User: The target is a RelE/ParE family toxin of a type II toxin-antitoxin system from Verrucomicrobiaceae.

Target sequence: MNEIVVLAGADTDMLRKFAELDEHSPEVADRFERDLHEALELISRHPQIGFGHLYPPYRKWSLRGWNMAIFYQPSGSRCFIHAVLDMRQAPEALQAILQARTHP

Starting nanobody, numbered sequentially: QVQLQESGGGLVQAGGSLRLSCAASGTDLSTYVMGWYRQAPGKQREWVAGITRNGVAAYADFVKGRFTISRDNAKNTVFLQMNSLKPEDTAVYYCNRGFGGPGGGRIPWGKGTQVTVSS

Folding the sequences together gives this model.
């Protein structure tokens, strides 16, 4: 299993999304937290599971039901989580965020 | 052995202030997104506030700017400054990790600290 290393931008992404959902419904926010944790465990076990061609150099793993995706890079025995983004944004906005996240 | 110890609670009149502390032994809190939670009798534990490893904070809607979460990683401690307290803030307050960071999952809950706000 690869160690998951969550970078500062992704920490912020996850916390802000959790807070947004909790304002709507604490139950929904709790479900997001569980689904996010499960996805990170899956990436840890299977670092190559995400699609690698859409947003190079990142692999992308979708959080089904949340309109969100995890953007990460496997490197040796680690997976670096660079972003967790709302996919309803314009493609240019997503690419700008991801370009700013290339350095931890 | 990992332990969380909450302190700083007490009895306070409505409109008053309290500062809660969360200290840890057996683990390094600087590796976690940290949160404060509360539980009133007969209710489910609910999230109050969170803070990322680099200091970005978020709050539940009911906080309405009244509370401030902070952390001092050198002291392995997280704080909750509570101002303008209301009777509905009466609860036992707990700290724990949020999601993200290495390892996942919760660390064992502490005993919490009782906050009682009189009208």
């Amino acid at each position: 299993m690869n160690e998951i290393v969550v970078l500062a931008g992704a920490d912020t992404d996850m916390l802000r999304k959790f807070a947004e959902l909790d304002e709507h419904s604490p139950e929904v926010a709790d479900r997001f937290e569980r689904d996010l944790h499960e996805a990170l465990e899956l990436i840890s076990r299977h670092p190559q599971i995400g699609f690698g061609h859409l947003y190079p150099p990142y692999r992308k793993w979708s959080l089904r039901g949340w309109n969100m995706a995890i953007f990460y890079q496997p490197s040796g025995s680690r997976c670096f989580i660079h972003a967790v983004l709302d996919m309803r944004q314009a493609p240019e906005a997503l690419q700008a965020i991801l370009q700013a996240r290339t350095h931890p | 052995q990992v332990q969380l110890q909450e302190s700083g609670g007490g009895l306070v009149q409505a409109g008053g202030s309290l500062r809660l502390s969360c200290a840890a032994s057996g683990t390094d809190l600087s590796t976690y997104v940290m949160g404060w939670y509360r539980q009133a009798p007969g209710k489910q534990r609910e999230w109050v506030a969170g803070i990322t490893r680099n200091g970005v904070a978020a709050y539940a809607d009911f906080v309405k700017g009244r509370f401030t979460i902070s952390r001092d990683n050198a002291k392995n401690t997280v704080f909750l400054q509570m101002n303008s307290l209301k009777p509905e803030d009466t609860a036992v307050y707990y700290c724990n990790r949020g999601f993200g960071g290495p390892g996942g999952g919760r660390i064992p809950w502490g005993k919490g600290t009782q906050v009682t706000v009189s009208s």

Expert: All structures and binding effects described here are computed predictions, not measurements.

User: What does changing the binder's Ile51 to Phe do?

Expert: The candidate scores below the starting design, which remains the reference. Ile51, in CDR2, only grazes target Leu15. With Phe the complex has no reliable model, and so light a contact does not explain the loss.

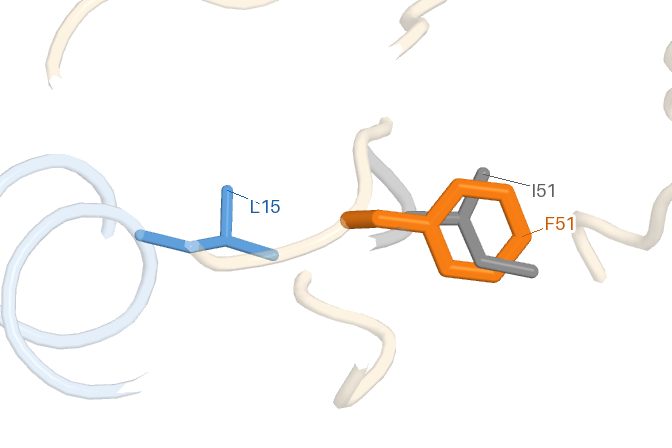
Ile51 to Phe beside target Leu15, overlaid on the reference pose, with the old side chain gray, the new one orange and target residues blue. These views use one predicted model apiece and draw its polar contacts as dashes; the text counts only contacts that most of the models share.

User: And Arg53 to Phe, in the same loop?

Expert: Predicted binding is much weaker. Arg53 forms a salt bridge with target Asp11 and a hydrogen bond to the backbone of target Val6. A phenyl ring can do neither, which may be why the candidate's placement is uncertain.

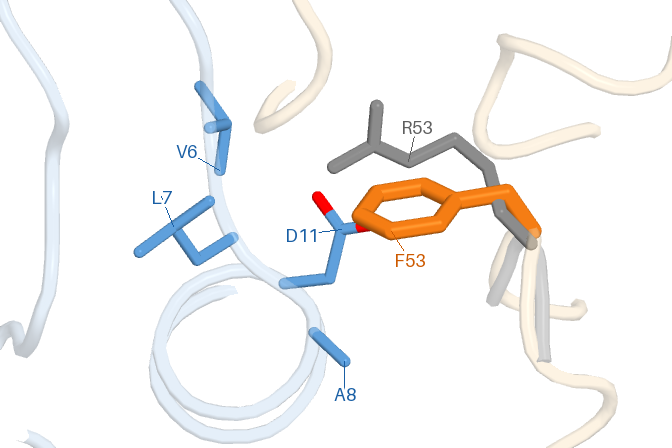
Arg53 to Phe on the reference pose, near target Val6, Ala8 and Asp11.

User: How about Thr52 to Met with Ala58 to Trp?

Expert: The pair is expected to hurt. Both small CDR2 residues rest against target Leu15, and Thr52 also meets target Asp11. Larger side chains may crowd this patch, but no dependable pose emerges, and neither mutation can be singled out.

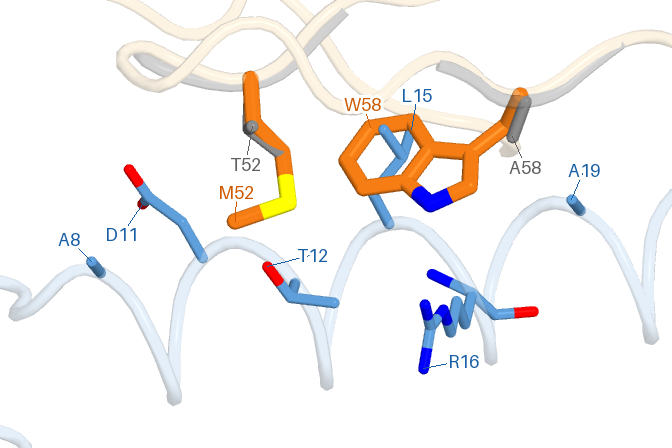
Thr52 to Met and Ala58 to Trp on the reference pose, around target Asp11 and Leu15.

User: What about Asn54 to Phe with Gly98 to Val?

Expert: This candidate scores far above the start and becomes the reference. In CDR2, Phe54 lies against target Ala8, which Asn only brushed. In CDR3, Val98 meets target Phe18, whereas Gly only skimmed target Glu33. The pose shifts, adding backbone hydrogen bonds from binder Arg53 to target Asp11 and from binder Gly100 to target Glu33 and His37. Extra nonpolar contact plausibly helps, though the two mutations share the credit.

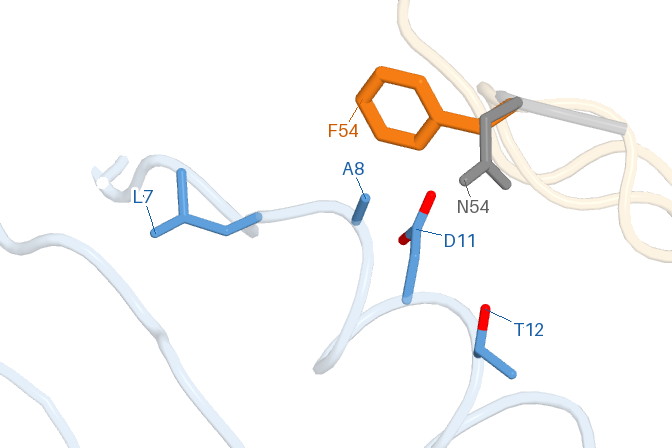
Asn54 to Phe with target Leu7, Ala8, Asp11 and Thr12.

User: How does Gly50 to Ser fare alongside Thr52 to Ile?

Expert: Predicted binding is far weaker, so neither is kept. Gly50 sits at the edge of target Leu15, and Thr52 fits against that leucine and Asp11. Space may be tight, or the threonine hydroxyl may matter; without a trustworthy model, the cause stays open.

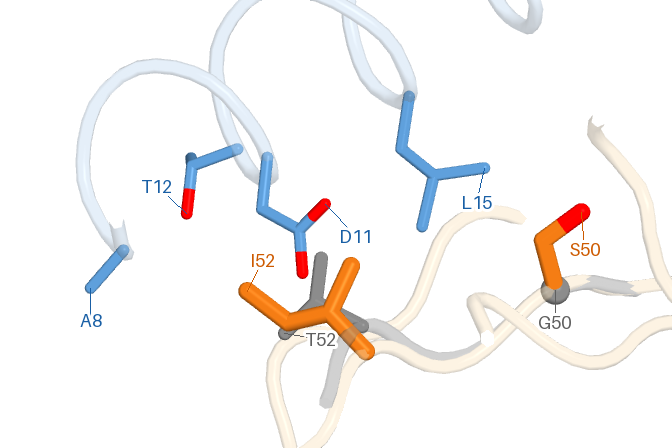
Gly50 to Ser and Thr52 to Ile on the reference pose, near target Asp11 and Leu15.

User: What happens with Val98 to Ala?

Expert: It is expected to hurt badly. Ala no longer reaches target Phe18 and only grazes Glu33. Binder Val33 loses target Leu15, and backbone hydrogen bonds from binder Arg53 and Gly103 to target Asp11 and Glu41 disappear. Target Glu33 gains a hydrogen bond from binder Phe99's backbone and a salt bridge with binder Arg106, but these do not compensate. Valine's bulk seems to help seat the loop, so Val98 stays.

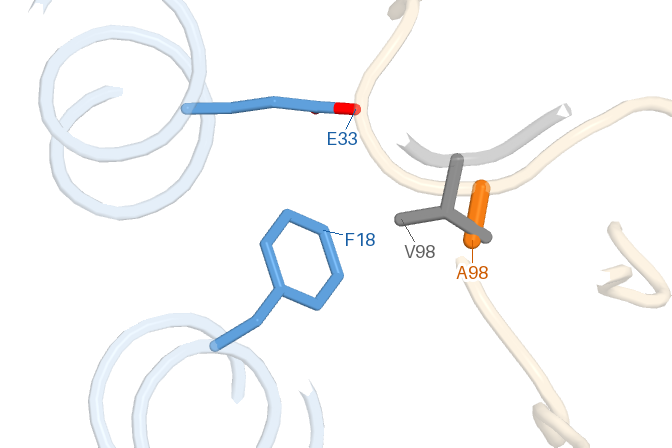
Val98 to Ala with target Phe18 and Glu33.

User: And Arg53 to Ile together with Gly101 to Arg?

Expert: The candidate scores far below the reference. Ile cannot keep the salt bridge to target Asp11, while CDR3's Gly101, whose backbone bonds to target His37, acquires a long charged side chain. The pose is unresolved, so either could be responsible.

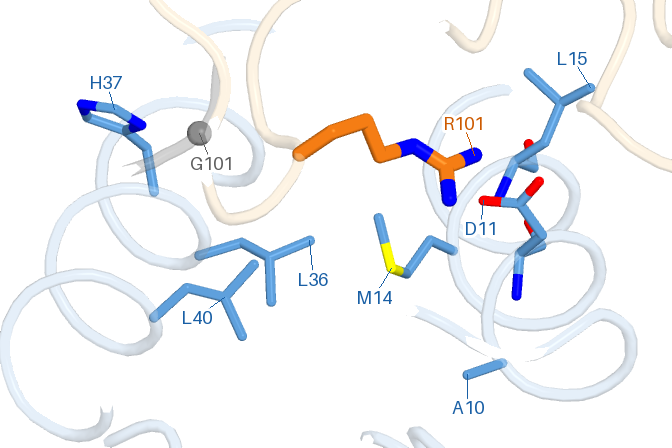
Gly101 to Arg on the reference pose, near target Asp11, Met14, His37 and Leu40.

User: What does Gly101 to Leu do?

Expert: Predicted binding is stronger, and this becomes the reference. Leu101 trades glycine's backbone hydrogen bond to target His37 for contact with target Val6, and binder Gly103 loses its bond to target Glu41. Covering nonpolar surface apparently outweighs those losses.

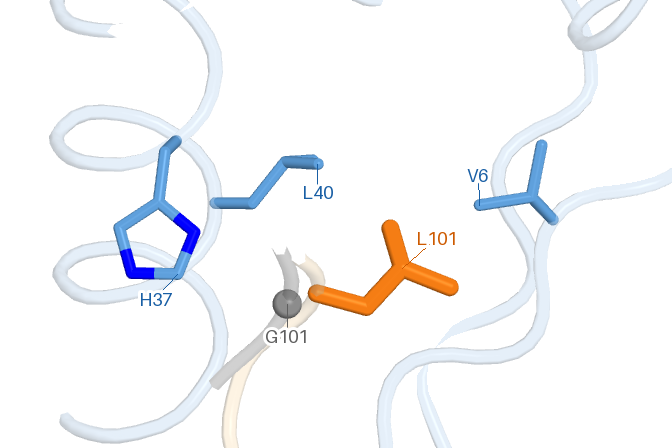
Gly101 to Leu with target Val6, His37 and Leu40.

User: How about Ala58 to Gly with Pro102 to Asn?

Expert: Together they are expected to hurt considerably. Without its methyl group, position 58 hardly reaches target Leu15. Pro102, in CDR3, nestles among target Ile4, Leu40, Glu41 and Ser44; Asn replaces that fit with a hydrogen bond to Ile4's backbone. Binder Gly100 also loses its bond to target Glu33. Reduced nonpolar contact at either site could explain the drop.

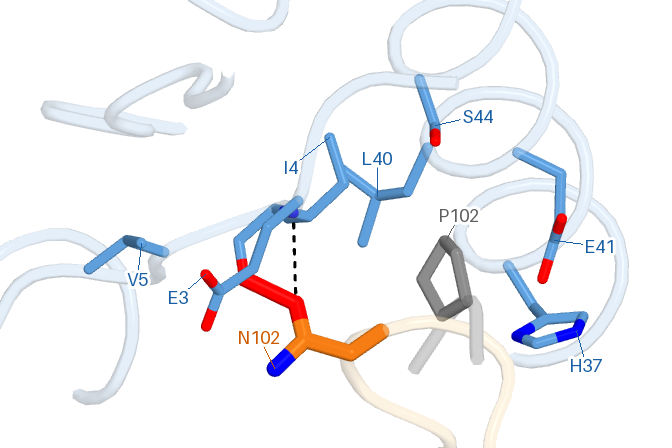
Pro102 to Asn with target Ile4, Leu40, Glu41 and Ser44.

User: What of Phe54 to Tyr plus Phe99 to Asn?

Expert: This scores well below the reference. Tyr54 keeps target Ala8 and adds Asp11. However, CDR3's Phe99 lies among target Met14, Leu15, Phe18, Glu33 and Leu36, whereas Asn only skims Glu33. Binder Gly100 loses its bonds to target Glu33 and His37 too. Emptying that hydrophobic site is the likelier cause, though the mutations are not separated.

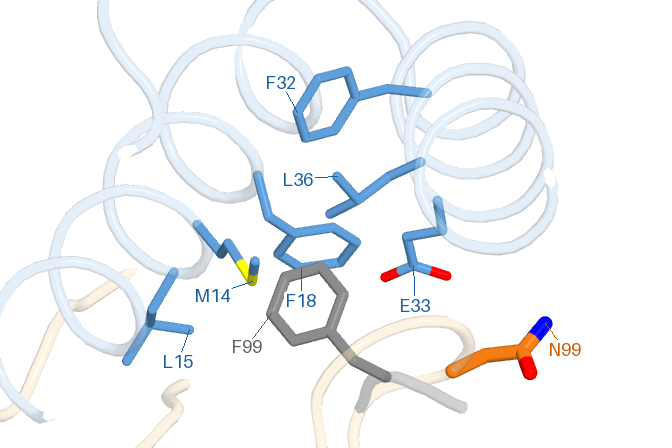
Phe99 to Asn with target Met14, Leu15, Phe18, Phe32, Glu33 and Leu36.

User: And Thr52 to Asn?

Expert: Predicted binding is weaker. Asn retains target Asp11 and Leu15 and adds a hydrogen bond to Thr12. Binder Phe54 and Val56 gain contact with target Asp11 and Thr12 respectively, while binder Val33 loses target Leu15. Threonine's compact shape may suit this spot better, even though Asn makes an extra bond.

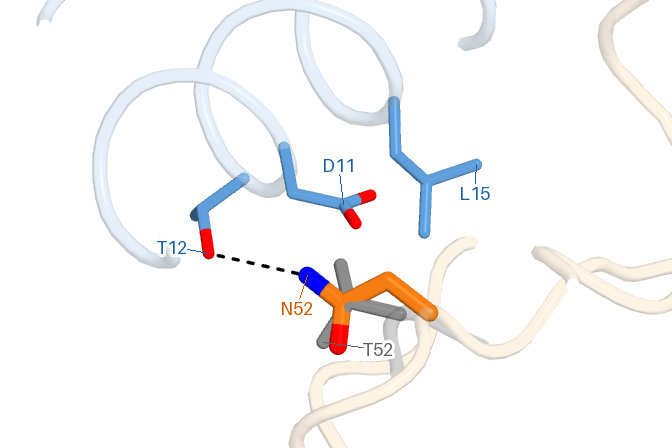
Thr52 to Asn with target Asp11, Thr12 and Leu15.

User: What about Thr52 to Leu with Arg53 to Trp?

Expert: The candidate falls far below the reference in score and cannot be placed reliably. Leu enlarges the residue against target Asp11 and Leu15, while Trp removes the charge that pairs with Asp11 and the arginine that bonds to target Val6's backbone. Both changes could contribute.

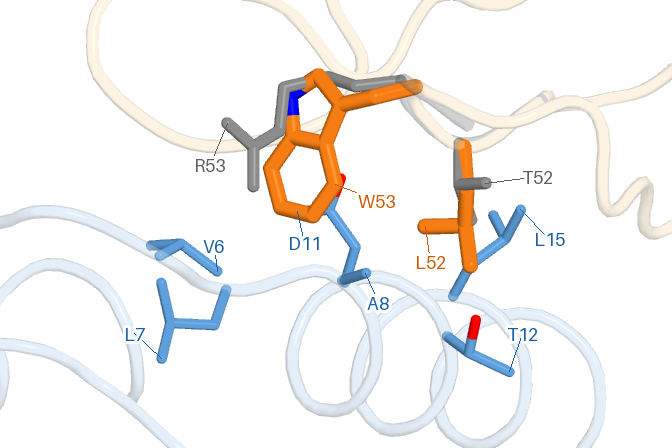
Thr52 to Leu and Arg53 to Trp on the reference pose, near target Val6, Asp11 and Leu15.

User: How do Arg53 to Asn and Ala58 to Phe compare?

Expert: They are expected to hurt greatly. Asn is polar but short and neutral, so it cannot form a salt bridge with target Asp11. Phe puts a ring where a methyl meets target Leu15. These are only possible reasons, since the pose is uncertain.

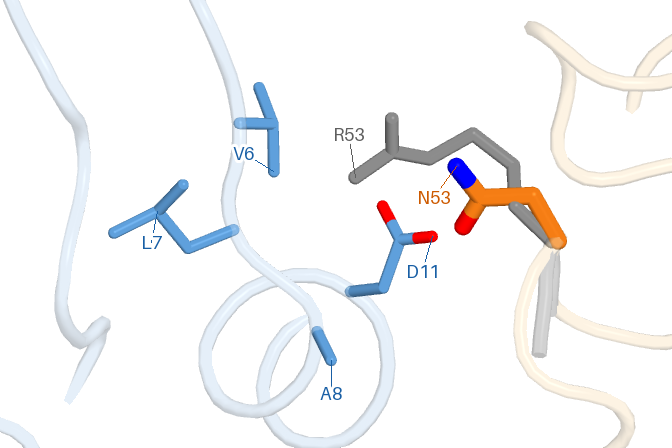
Arg53 to Asn on the reference pose, near target Val6, Ala8 and Asp11.

User: What does Thr52 to Arg do?

Expert: Predicted binding is much weaker, with no convincing pose. Although acidic target Asp11 is nearby, Thr52 also sits against target Leu15, and a long charged side chain probably fits poorly there.

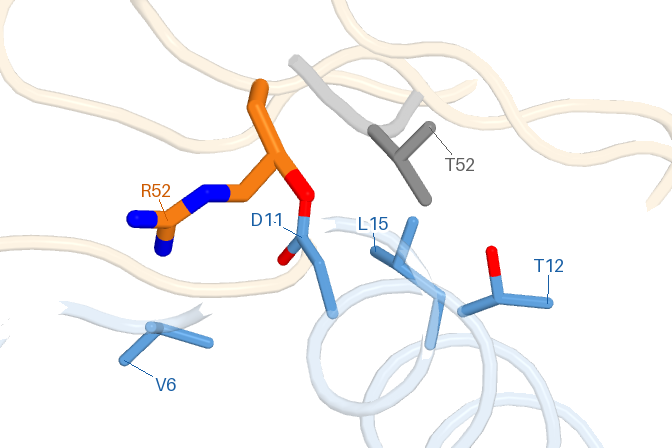
Thr52 to Arg with target Val6, Asp11, Thr12 and Leu15.

User: And Thr52 to Arg combined with Gly100 to Lys?

Expert: This also scores far below the reference. Gly100 bonds through its backbone to target Glu33 and His37, but what Lys does there cannot be modelled reliably. Arg52 alone gives a large predicted loss, so Lys100 offers no rescue and its own effect is unknown.

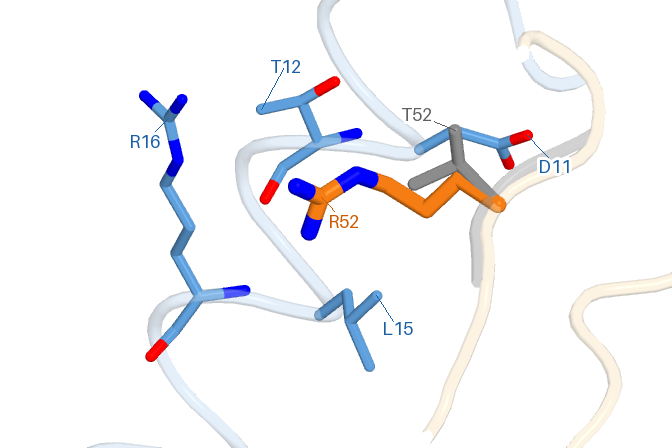
Thr52 to Arg on the reference pose, near target Asp11, Thr12, Leu15 and Arg16.

User: How about Val56 to Ala with Gly100 to Tyr?

Expert: Predicted binding is about unchanged, and the reference stays. CDR2's Val56 only brushes target Thr12, Leu15 and Arg16, and Ala still brushes the first two. Tyr100 keeps both backbone hydrogen bonds to target Glu33 and His37. Such bonds need no particular side chain, which may explain the tolerance.

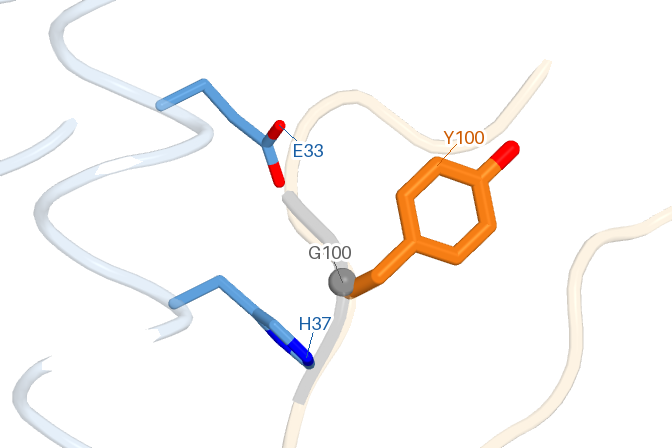
Gly100 to Tyr with target Glu33 and His37.

User: What happens with Val98 to Gly and Pro102 to Leu?

Expert: The pair is expected to hurt severely, and no firm pose is found. Gly removes the side chain that meets target Phe18, echoing the loss with Ala. Leu replaces the rigid ring beside target Ile4 and Leu40. Both may loosen CDR3.

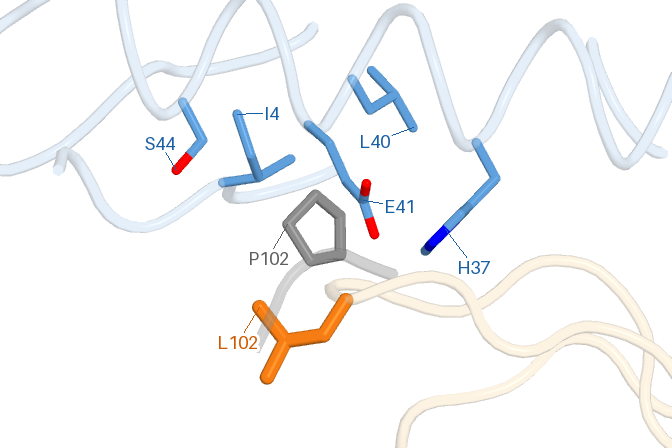
Pro102 to Leu with target Ile4, His37, Leu40, Glu41 and Ser44.

User: And Pro102 to Arg?

Expert: It scores far below the reference. Arg forms a salt bridge with target Asp11 but abandons proline's contacts with target Ile4, Leu40, Glu41 and Ser44. Binder Val98 loses target Phe18, although binder Phe99 gains a backbone bond to target Glu33. Proline's fit and stiffness appear worth more than the new charge pair.

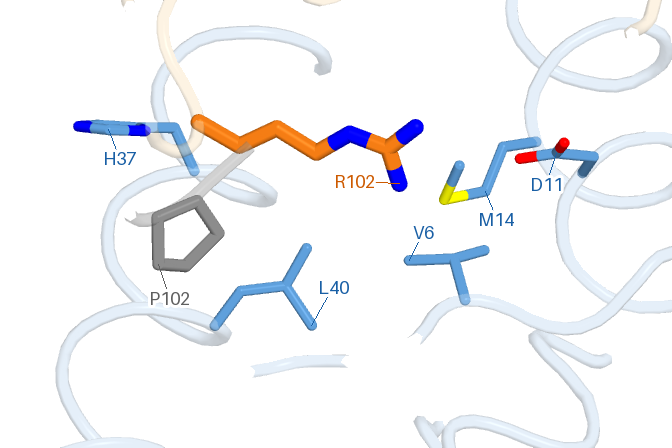
Pro102 to Arg, with the old binder overlaid on the new pose, near target Val6, Asp11, Met14 and Leu40.

User: What about Tyr32 to Asp with Arg106 to Pro?

Expert: These are expected to help, and the candidate becomes the reference. Neither position, in CDR1 and CDR3 respectively, touches the target consistently before or after. Elsewhere, binder Phe54 gains target Leu7 and Asp11, and binder Arg53 rests against target Val6 instead of bonding to its backbone. Binder Phe99 loses target Leu15, and binder Gly100 loses its bond to target Glu33. The contacts do not clearly explain the gain; an indirect effect on loop shape is possible.

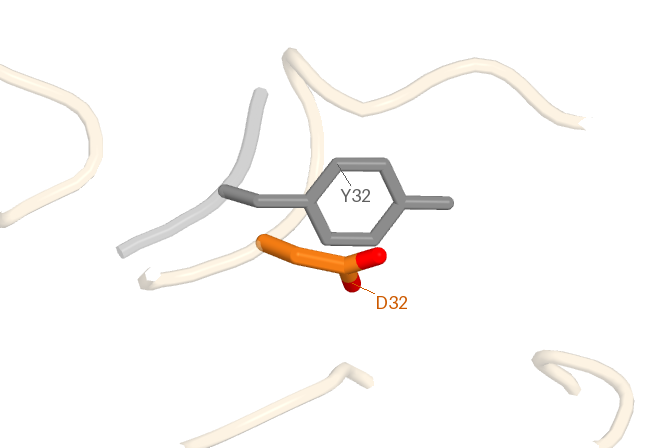
Tyr32 to Asp, with no target residue close enough to draw.

User: Which design is best overall?

Expert: That last candidate, which scores far above the start and has a confidently modelled interface. It carries Tyr32 to Asp, Asn54 to Phe, Gly98 to Val, Gly101 to Leu and Arg106 to Pro.

Final sequence: QVQLQESGGGLVQAGGSLRLSCAASGTDLSTDVMGWYRQAPGKQREWVAGITRFGVAAYADFVKGRFTISRDNAKNTVFLQMNSLKPEDTAVYYCNRVFGLPGGGPIPWGKGTQVTVSS

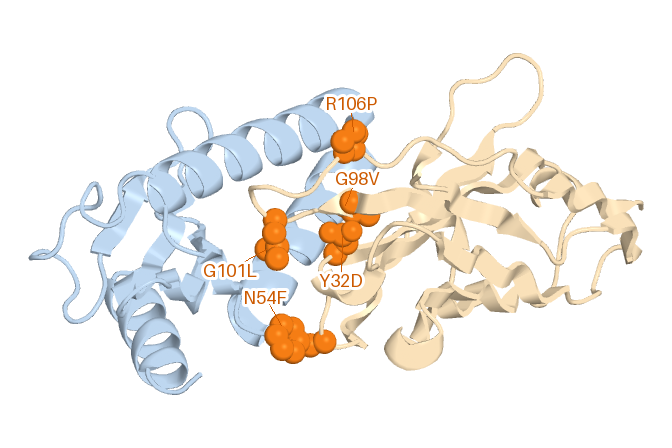
The final complex, with the target pale blue, the binder pale orange and side chains differing from the start as orange spheres.

User: What does this target want from a binder?

Expert: The predictions favor nonpolar side chains fitted against its helices, plus one well-placed positive charge. In CDR3, that means aromatic Phe99 against target Met14, Phe18, Phe32, Glu33 and Leu36, Val98 against target Phe18, and Pro102 against target Ile4, Leu40 and Glu41. Leu is favored over Gly at binder position 101, though its Val6 contact is not evident in the final model.

In CDR2, they favor Arg53 paired with target Asp11 and small Thr52 and Ala58 against target Leu15, which binder Val33 also touches. Phe54 covers target Leu7, Ala8 and Asp11, though its benefit is never isolated. Framework Trp47 lies against target Phe18, Ala19 and Asp22, while binder Asp61 sits near like-charged target Glu23; neither is varied.

The predictions argue against replacing Thr52, Arg53 or Pro102, shrinking Val98 or Phe99, and adding bulk at binder positions 51 or 58, though some of that evidence comes from paired mutations. They also disfavor gaining a hydrogen bond or salt bridge at the expense of a snug nonpolar fit.